# Designing a minibinder for a Pontibacter DUF6252 family protein

Target, a DUF6252 family protein from Pontibacter: MLPQPPGALAFQFSPDAWAAAPDEFVSVKKNGLAWAGVPEMHLNKATSTLTLLGIANRPADEEVLVLKLKFEGPGTYSLTKQQAYYYTTAGGHELTSAYELASCAAGVLEISGYDPAEMLLEGSFRVVLTKEQGGPETNAEAVTFTEGRFRGRVAI

Starting binder: SRNVIKNGRISPEDFVELLEESVEKGRTKPYNVFMFARMLKKFMPPENLEEVLEKVRATGNKKVIEFAKKVFEELELYELVEKYLGQ

Predicted complex (target, then binder):
């Protein structure tokens, strides 16, 4: 296998979820209840796309919050369609729910802290996601993430 | 649901079948790419990645090949993608 550039979502066989570093987190209220995820952040330098994942991980099942934006440093970002998703899986492979920003709904993310020496980002977010058309049938029509906070190191 | 995870691993054959199924169901959005990329990270030993790409190519299905390219590119496996799925 050829070497891959460091700092990306480079392939790394990882059968178990990894723990967040002590100073990294994703914390939010999901439909009013506390929800925490392990952050994974990646900056694609070719497109300037920052992807933030919040992962609540189990051996076979996952809950994944995905937030995407064109990175322009600290500031406030309006998120639109294709920039926010939430999905769950069972058995390691089966998509069991999927939610996305509706065209009429907005999300917001603020990057309030940026340490370029460590590539550490910090901020807040709020998104309201609705059941994806063509996705799995679910009982909930929407998933609302409020009072979101994050801190994590960006892989490049 | 079928049991494709055996001893914490998924076979190349089963993984490609899941890719085909996702494409057939129209589930090829960015989050679907993330889901499959994470599936590789969790369940696909690195020594099997080339076999996955060989089987993807063997499908002859442009939509499956395009989706697989995005999945492997999400993991920045660009040289493997070029080797097996490039023109």
């Amino acid at each position: 296998m050829l070497p891959q550039p460091p700092g990306a979502l480079a392939f790394q066989f990882s059968p178990d979820a990894w723990a967040a570093a002590p100073d990294e987190f994703v914390s939010v209220k999901k439909n009013g209840l506390a929800w925490a995820g392990v952050p994974e952040m990646h900056l694609n330098k070719a497109t300037s796309t920052l992807t933030l994942l919040g992962i609540a991980n189990r051996p076979a099942d996952e809950e994944v919050l995905v937030l995407k934006l064109k990175f322009e440093g600290p500031g406030t970002y309006s998120l639109t369609k294709q920039q926010a998703y939430y999905y769950t899986t069972a058995g390691g492979h089966e998509l069991t729910s999927a939610y996305e920003l509706a065209s009429c709904a907005a999300g917001v993310l603020e990057i309030s802290g940026y340490d370029p020496a460590e590539m550490l980002l910090e901020g807040s977010f709020r998104v309201v996601l609705t059941k994806e058309q063509g996705g799995p049938e679910t009982n909930a029509e929407a998933v609302t993430f409020t009072e979101g906070r994050f801190r994590g190191r960006v892989a490049i | 649901s079928r049991n494709v995870i055996k001893n914490g691993r998924i076979s190349p054959e089963d993984f490609v079948e899941l890719l085909e199924e996702s494409v057939e169901k129209g589930r090829t959005k960015p989050y679907n790419v993330f889901m499959f990329a994470r599936m590789l990270k969790k369940f696909m030993p690195p020594e099997n990645l080339e076999e996955v790409l060989e089987k993807v190519r063997a499908t002859g299905n442009k939509k499956v090949i395009e989706f697989a390219k995005k999945v492997f590119e999400e993991l920045e496996l660009y040289e493997l993608v070029e080797k097996y799925l490039g023109q």

All the structures and binding effects described here came from computational prediction, not from laboratory measurement.

## The edges of the interface

The first design, R9H/E74L, was predicted to boost binding. The binder's loop residue R9 had only grazed target F13, and H9 made no lasting contact. Position 74, in helix 4, stayed clear of the target as either glutamate or leucine. Elsewhere, binder I5 and M35 came to rest against target H93, while binder L18 left it. The contacts offered no clear explanation for the gain, but both edits were carried into the working design.

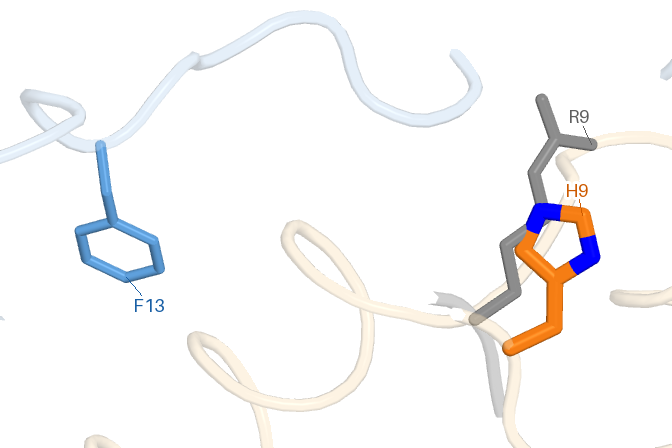
R9H near target F13, with the old side chain in gray, the new one in orange and the target's residues in blue. Only one of the repeated predictions is pictured each time, with dashes for its possible hydrogen bonds; the text goes by what most predictions agree on, which may be fewer bonds.

S1N/L40Q was expected to hurt badly, and the binder could no longer be placed with confidence. Its S1 had merely brushed target E94, and L40, in helix 2, had made no stable contact. A leucine in that situation may support the binder's own fold, which polar glutamine could unsettle, though this was only an inference. The pair was dropped.

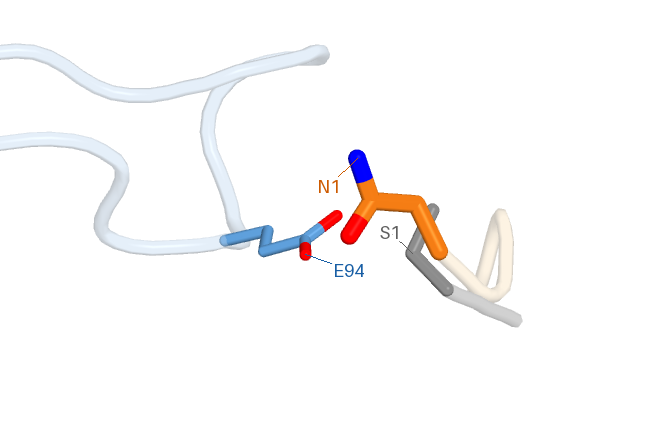
S1N near target E94, with the variant laid onto the earlier design's pose.

## Helix 2 and the target's strands

F34M/F43W was predicted to stabilize the complex. Binder F34 had lain against target T51 and L53, whereas M34 kept L53 and reached V66, Y85 and Y87. A flexible methionine may have suited this largely hydrophobic patch better than a rigid ring. Binder W43 kept the old contact with target G92, added P59, and hydrogen-bonded to the G92 backbone, something a phenylalanine side chain cannot do. Either edit could have supplied the gain, and both joined the working design.

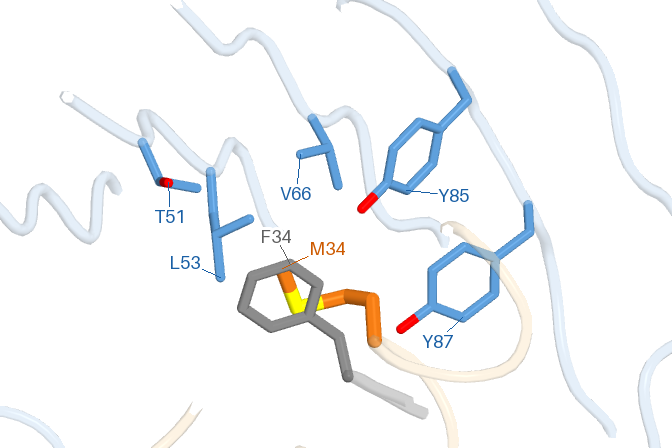
F34M among target T51, L53, V66, Y85 and Y87.

With L18V/R38E, binding was predicted to diminish sharply, and no reliable bound arrangement emerged. Binder R38 had formed salt bridges with target E40 and E62 while leaning on I55, so a glutamate there probably traded attraction for repulsion. Shortening L18, a helix 1 residue that touched target H93, may have added to the damage. Neither edit was kept.

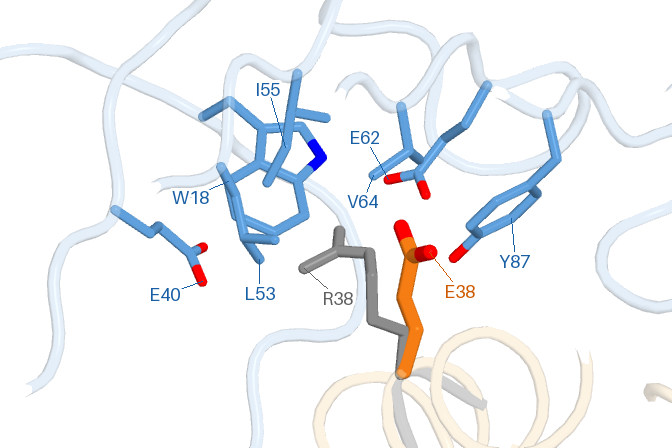
R38E near target E40, I55 and E62, with the variant laid onto the earlier design's pose.

## Around target F11, F13 and E62

Next came H9L/L49F, which was expected to hurt and was set aside. Binder H9 had by now settled against target F13, but leucine in its place only skimmed Q12. In helix 3, L49 had touched target F11, and the larger phenylalanine lost that contact. Both edits thus gave up an aromatic partner, suggesting that fit mattered more here than added hydrophobicity.

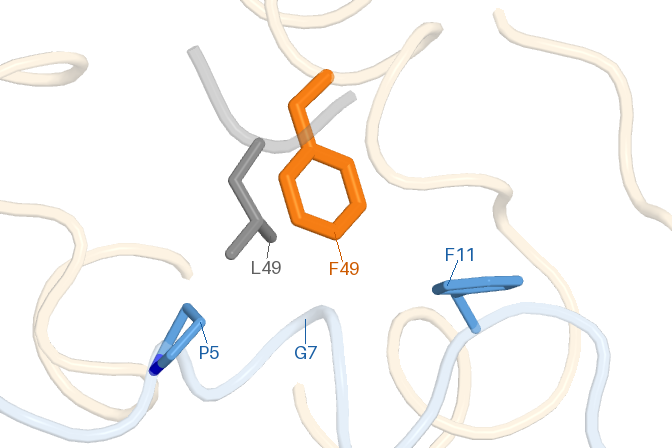
L49F near target P5, G7 and F11.

H9N/K42E was predicted to destabilize the complex severely, leaving its geometry uncertain. Binder K42 had made a salt bridge with target E62 and a hydrogen bond to the backbone of P59. Glutamate could provide neither, and would have brought like charges together. That seemed the likelier cause, although H9N also replaced the ring that met target F13. The working design stayed as it was.

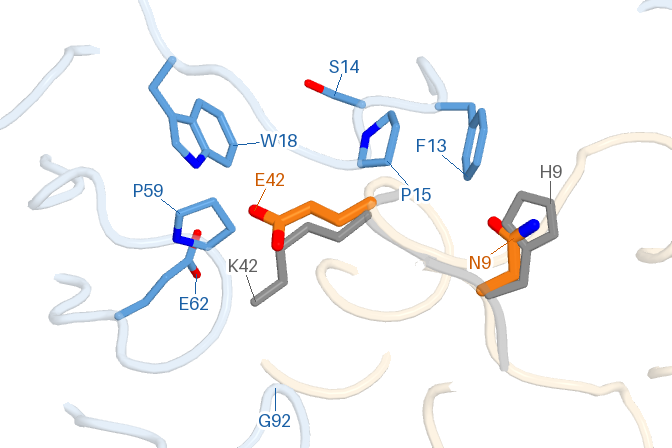
K42E and H9N near target F13, P59 and E62, with the variant laid onto the earlier design's pose.

## The target's H93 loop and the flanking charges

R27A/M39F was predicted to leave binding about the same. The binder's loop residue R27 had only fleeting contact with target G134, G135 and P136, so alanine had little to lose. F39 kept the methionine's contact with target H93 and added G92. The binder also moved on the surface, and the salt bridge from its K42 to target E62 disappeared. Gains and losses may have cancelled, and the edits were not adopted.

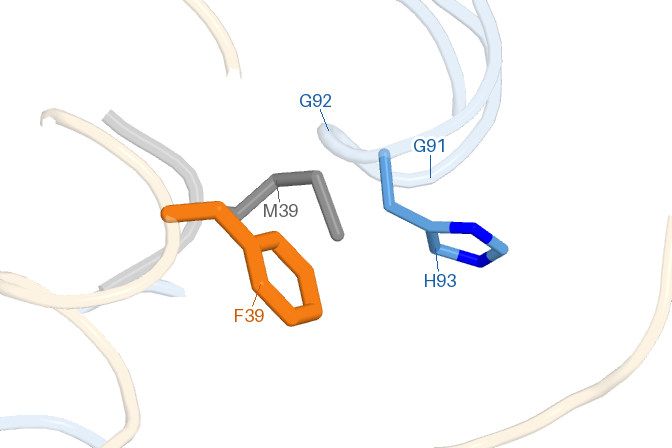
M39F beside target G91, G92 and H93.

For R2W/M35F, the prediction was a large drop in binding. Binder R2 had made a backbone hydrogen bond with target H93, while W2 had no persistent contact. F35 retained the methionine's partners, target Y87, T89 and L95, and added H93. Touching more of the target therefore did not guarantee a better design. The lost hydrogen bond or an awkward fit of the ring might have been responsible, and both edits were discarded.

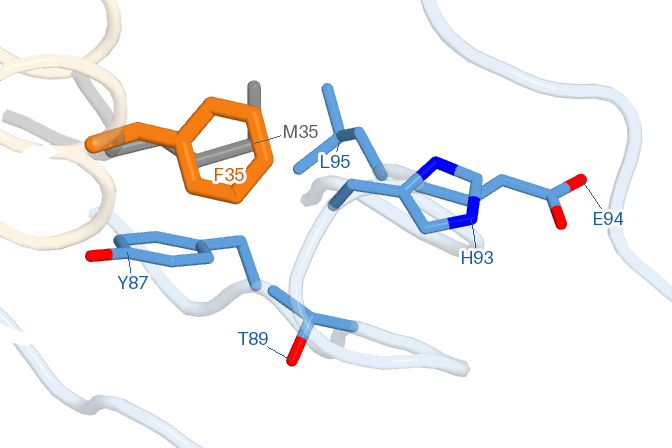
M35F among target Y87, T89, H93, E94 and L95.

K42R/L74E was expected to help. Binder R42 no longer hydrogen-bonded to target P59, but formed salt bridges with both D16 and E62, plausibly because arginine's broad charged tip can span neighboring acids. Position 74 returned to its original glutamate, which now paired with target K68, a residue the leucine had hardly reached. Both edits improved charge pairing, so neither could take sole credit. The working design took on both.

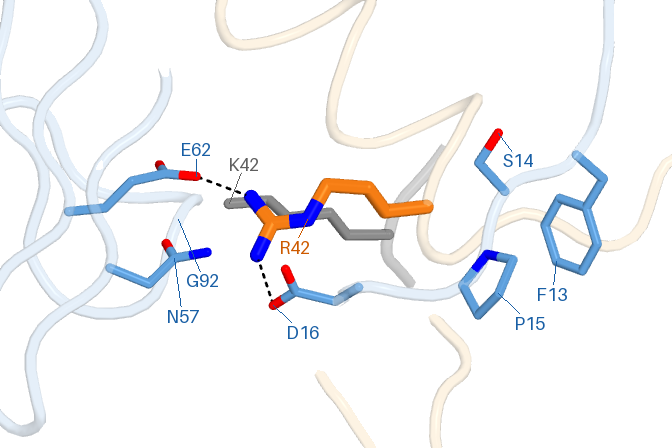
K42R near target D16, N57 and E62.

I5V/E79D was expected to neither help nor hurt, and was left behind. Binder I5 had rested on target H93, which the shorter valine only brushed. Position 79, in helix 5, stayed off the target with either acid. Close contact from position 5 appeared to be dispensable.

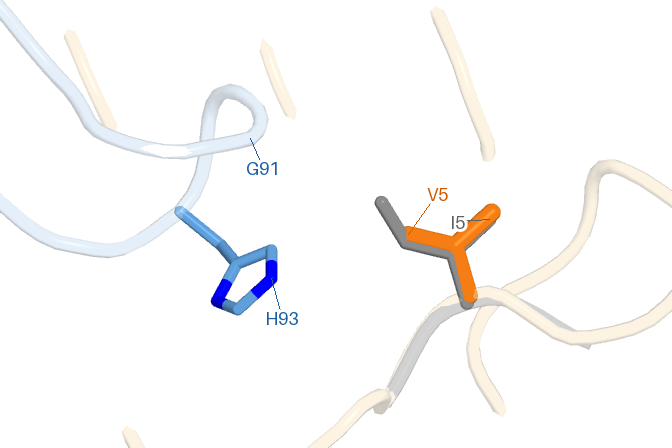
I5V near target G91 and H93.

Predicted binding also changed little with M35Q/R42N. Binder M35 had spread across target Y87, T89, H93, E94 and L95. Glutamine still lay against Y87 and L95, and gained hydrogen bonds involving the backbone with Y87 and H93. Binder N42 gave up the salt bridges, but hydrogen-bonded to target R58 and E62 and touched P59. Well-placed neutral polar groups seemed able to compensate, so a positive charge at 42 was not essential. The working design kept M35 and R42.

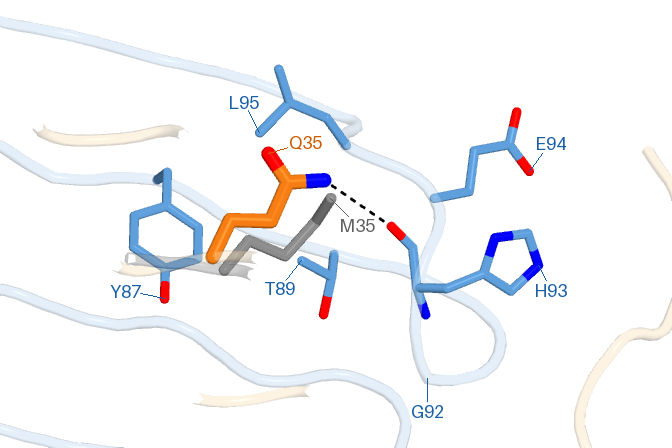
M35Q beside target Y87, H93 and L95.

## The central strands and their borders

M34F/L77S was predicted to destabilize the complex greatly and was rejected. The restored binder F34 kept the methionine's contacts with target V66, Y85 and Y87 and added K68, although binder Y31 lost Y87. In the loop after helix 4, L77 had covered target F11, whereas serine only skirted A8, L9 and A10. Since earlier working designs had accommodated F34, losing this hydrophobic contact was a reasonable suspect, but the two effects were not separated.

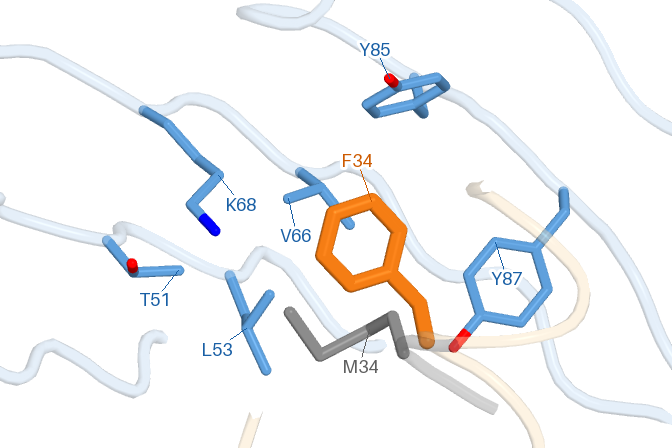
M34F among target V66, K68, Y85 and Y87.

R2H/R38F was expected to hurt a great deal. Binder position 2 had only slight contact with target H93 before and after. F38 lay against target L53 and I55, but could not keep arginine's salt bridge to E62, and binder Y31 and M35 lost some partners too. Together with the earlier R38E result, this suggested that the site needed arginine's charge as well as its hydrocarbon stem. Neither edit went forward.

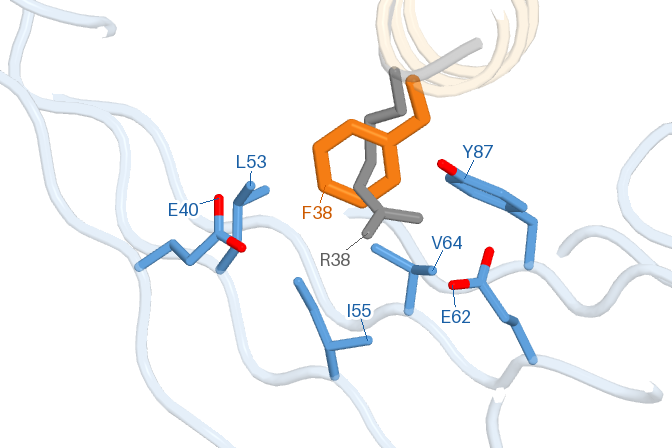
R38F near target E40, L53, I55 and E62.

K29T/K41I was predicted to diminish binding, and it too was dropped. In the loop before helix 2, binder K29 had formed a salt bridge with target E132, which threonine scarcely reached. I41 preserved the lysine's contact with target F11, but lost its salt bridge to E40 and its backbone hydrogen bond with S14. The binder settled in a different position, perhaps because charged anchors at both ends of the helix were gone.

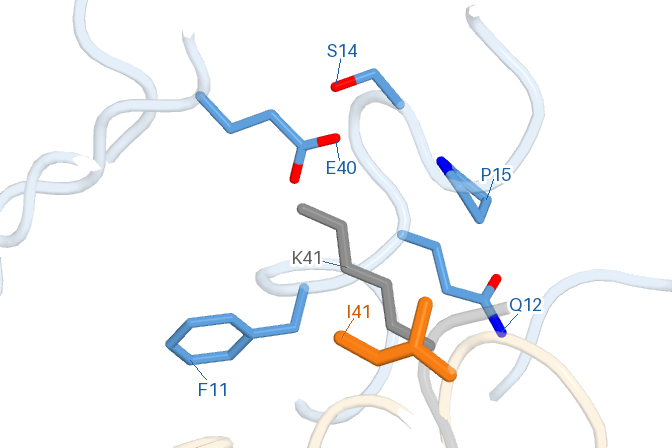
K41I near target F11, S14 and E40.

K29R/M34I was predicted to have no appreciable effect on the complex's stability. Binder R29 kept the salt bridge to target E132 and added one to E100. The shorter, branched I34 touched target L53 and V66, but lost Y85 and Y87. Better charge pairing may have offset the lost aromatic contacts, and the working design remained unchanged.

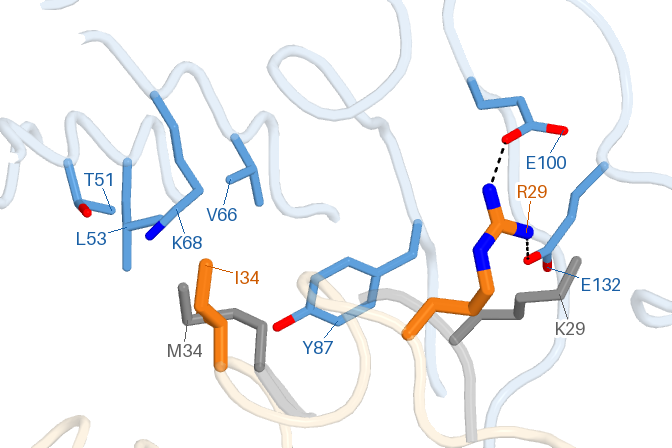
M34I and K29R near target L53, V66, Y87, E100 and E132.

## What this target wants from a binder

The best design overall was the one reached with K42R/L74E. It differed from the start by R9H/F34M/K42R/F43W and was predicted to bind far better, with a confidently modelled interface.

Final binder: SRNVIKNGHISPEDFVELLEESVEKGRTKPYNVMMFARMLKRWMPPENLEEVLEKVRATGNKKVIEFAKKVFEELELYELVEKYLGQ

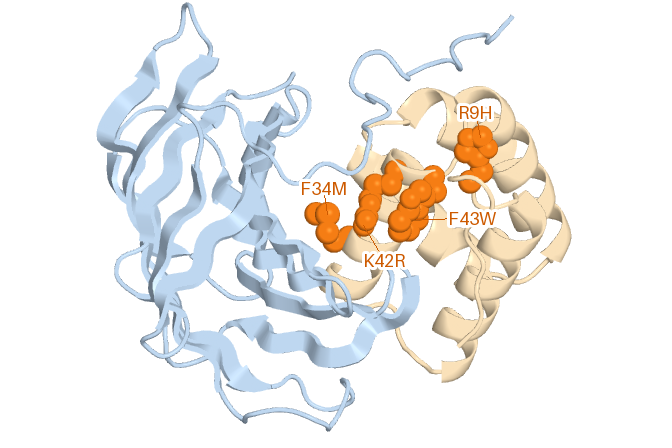
The whole final complex, with the target in pale blue, the binder in pale orange and the side chains that differ from the start as orange spheres.

Because edits came in pairs, the preferences at individual positions remained inferences. The predictions favored a binder whose helix 2 laid Y31, M34 and M35 across the target's strands around V66, Y85, Y87 and L95. Binder M39 and W43 met the target's G92–H93 loop, while L75 and L77 supplied hydrophobic side chains for target F11.

Around that center, the predictions favored complementary charges: binder R38 facing target E62, K41 facing E40, lysine or arginine at 29 facing E132, and E74 facing K68. Binder position 42 suited arginine, reaching target D16 and E62, although asparagine was tolerated alongside glutamine at 35.

The changes to avoid, by these predictions, were acids at binder positions 38 or 42, hydrophobic replacements for R38 or K41, and a small polar residue at 77. Phenylalanine at 35 or 49 and glutamine at 40 also called for caution, as did replacing R2 or H9, since each change appeared only in designs expected to bind less well.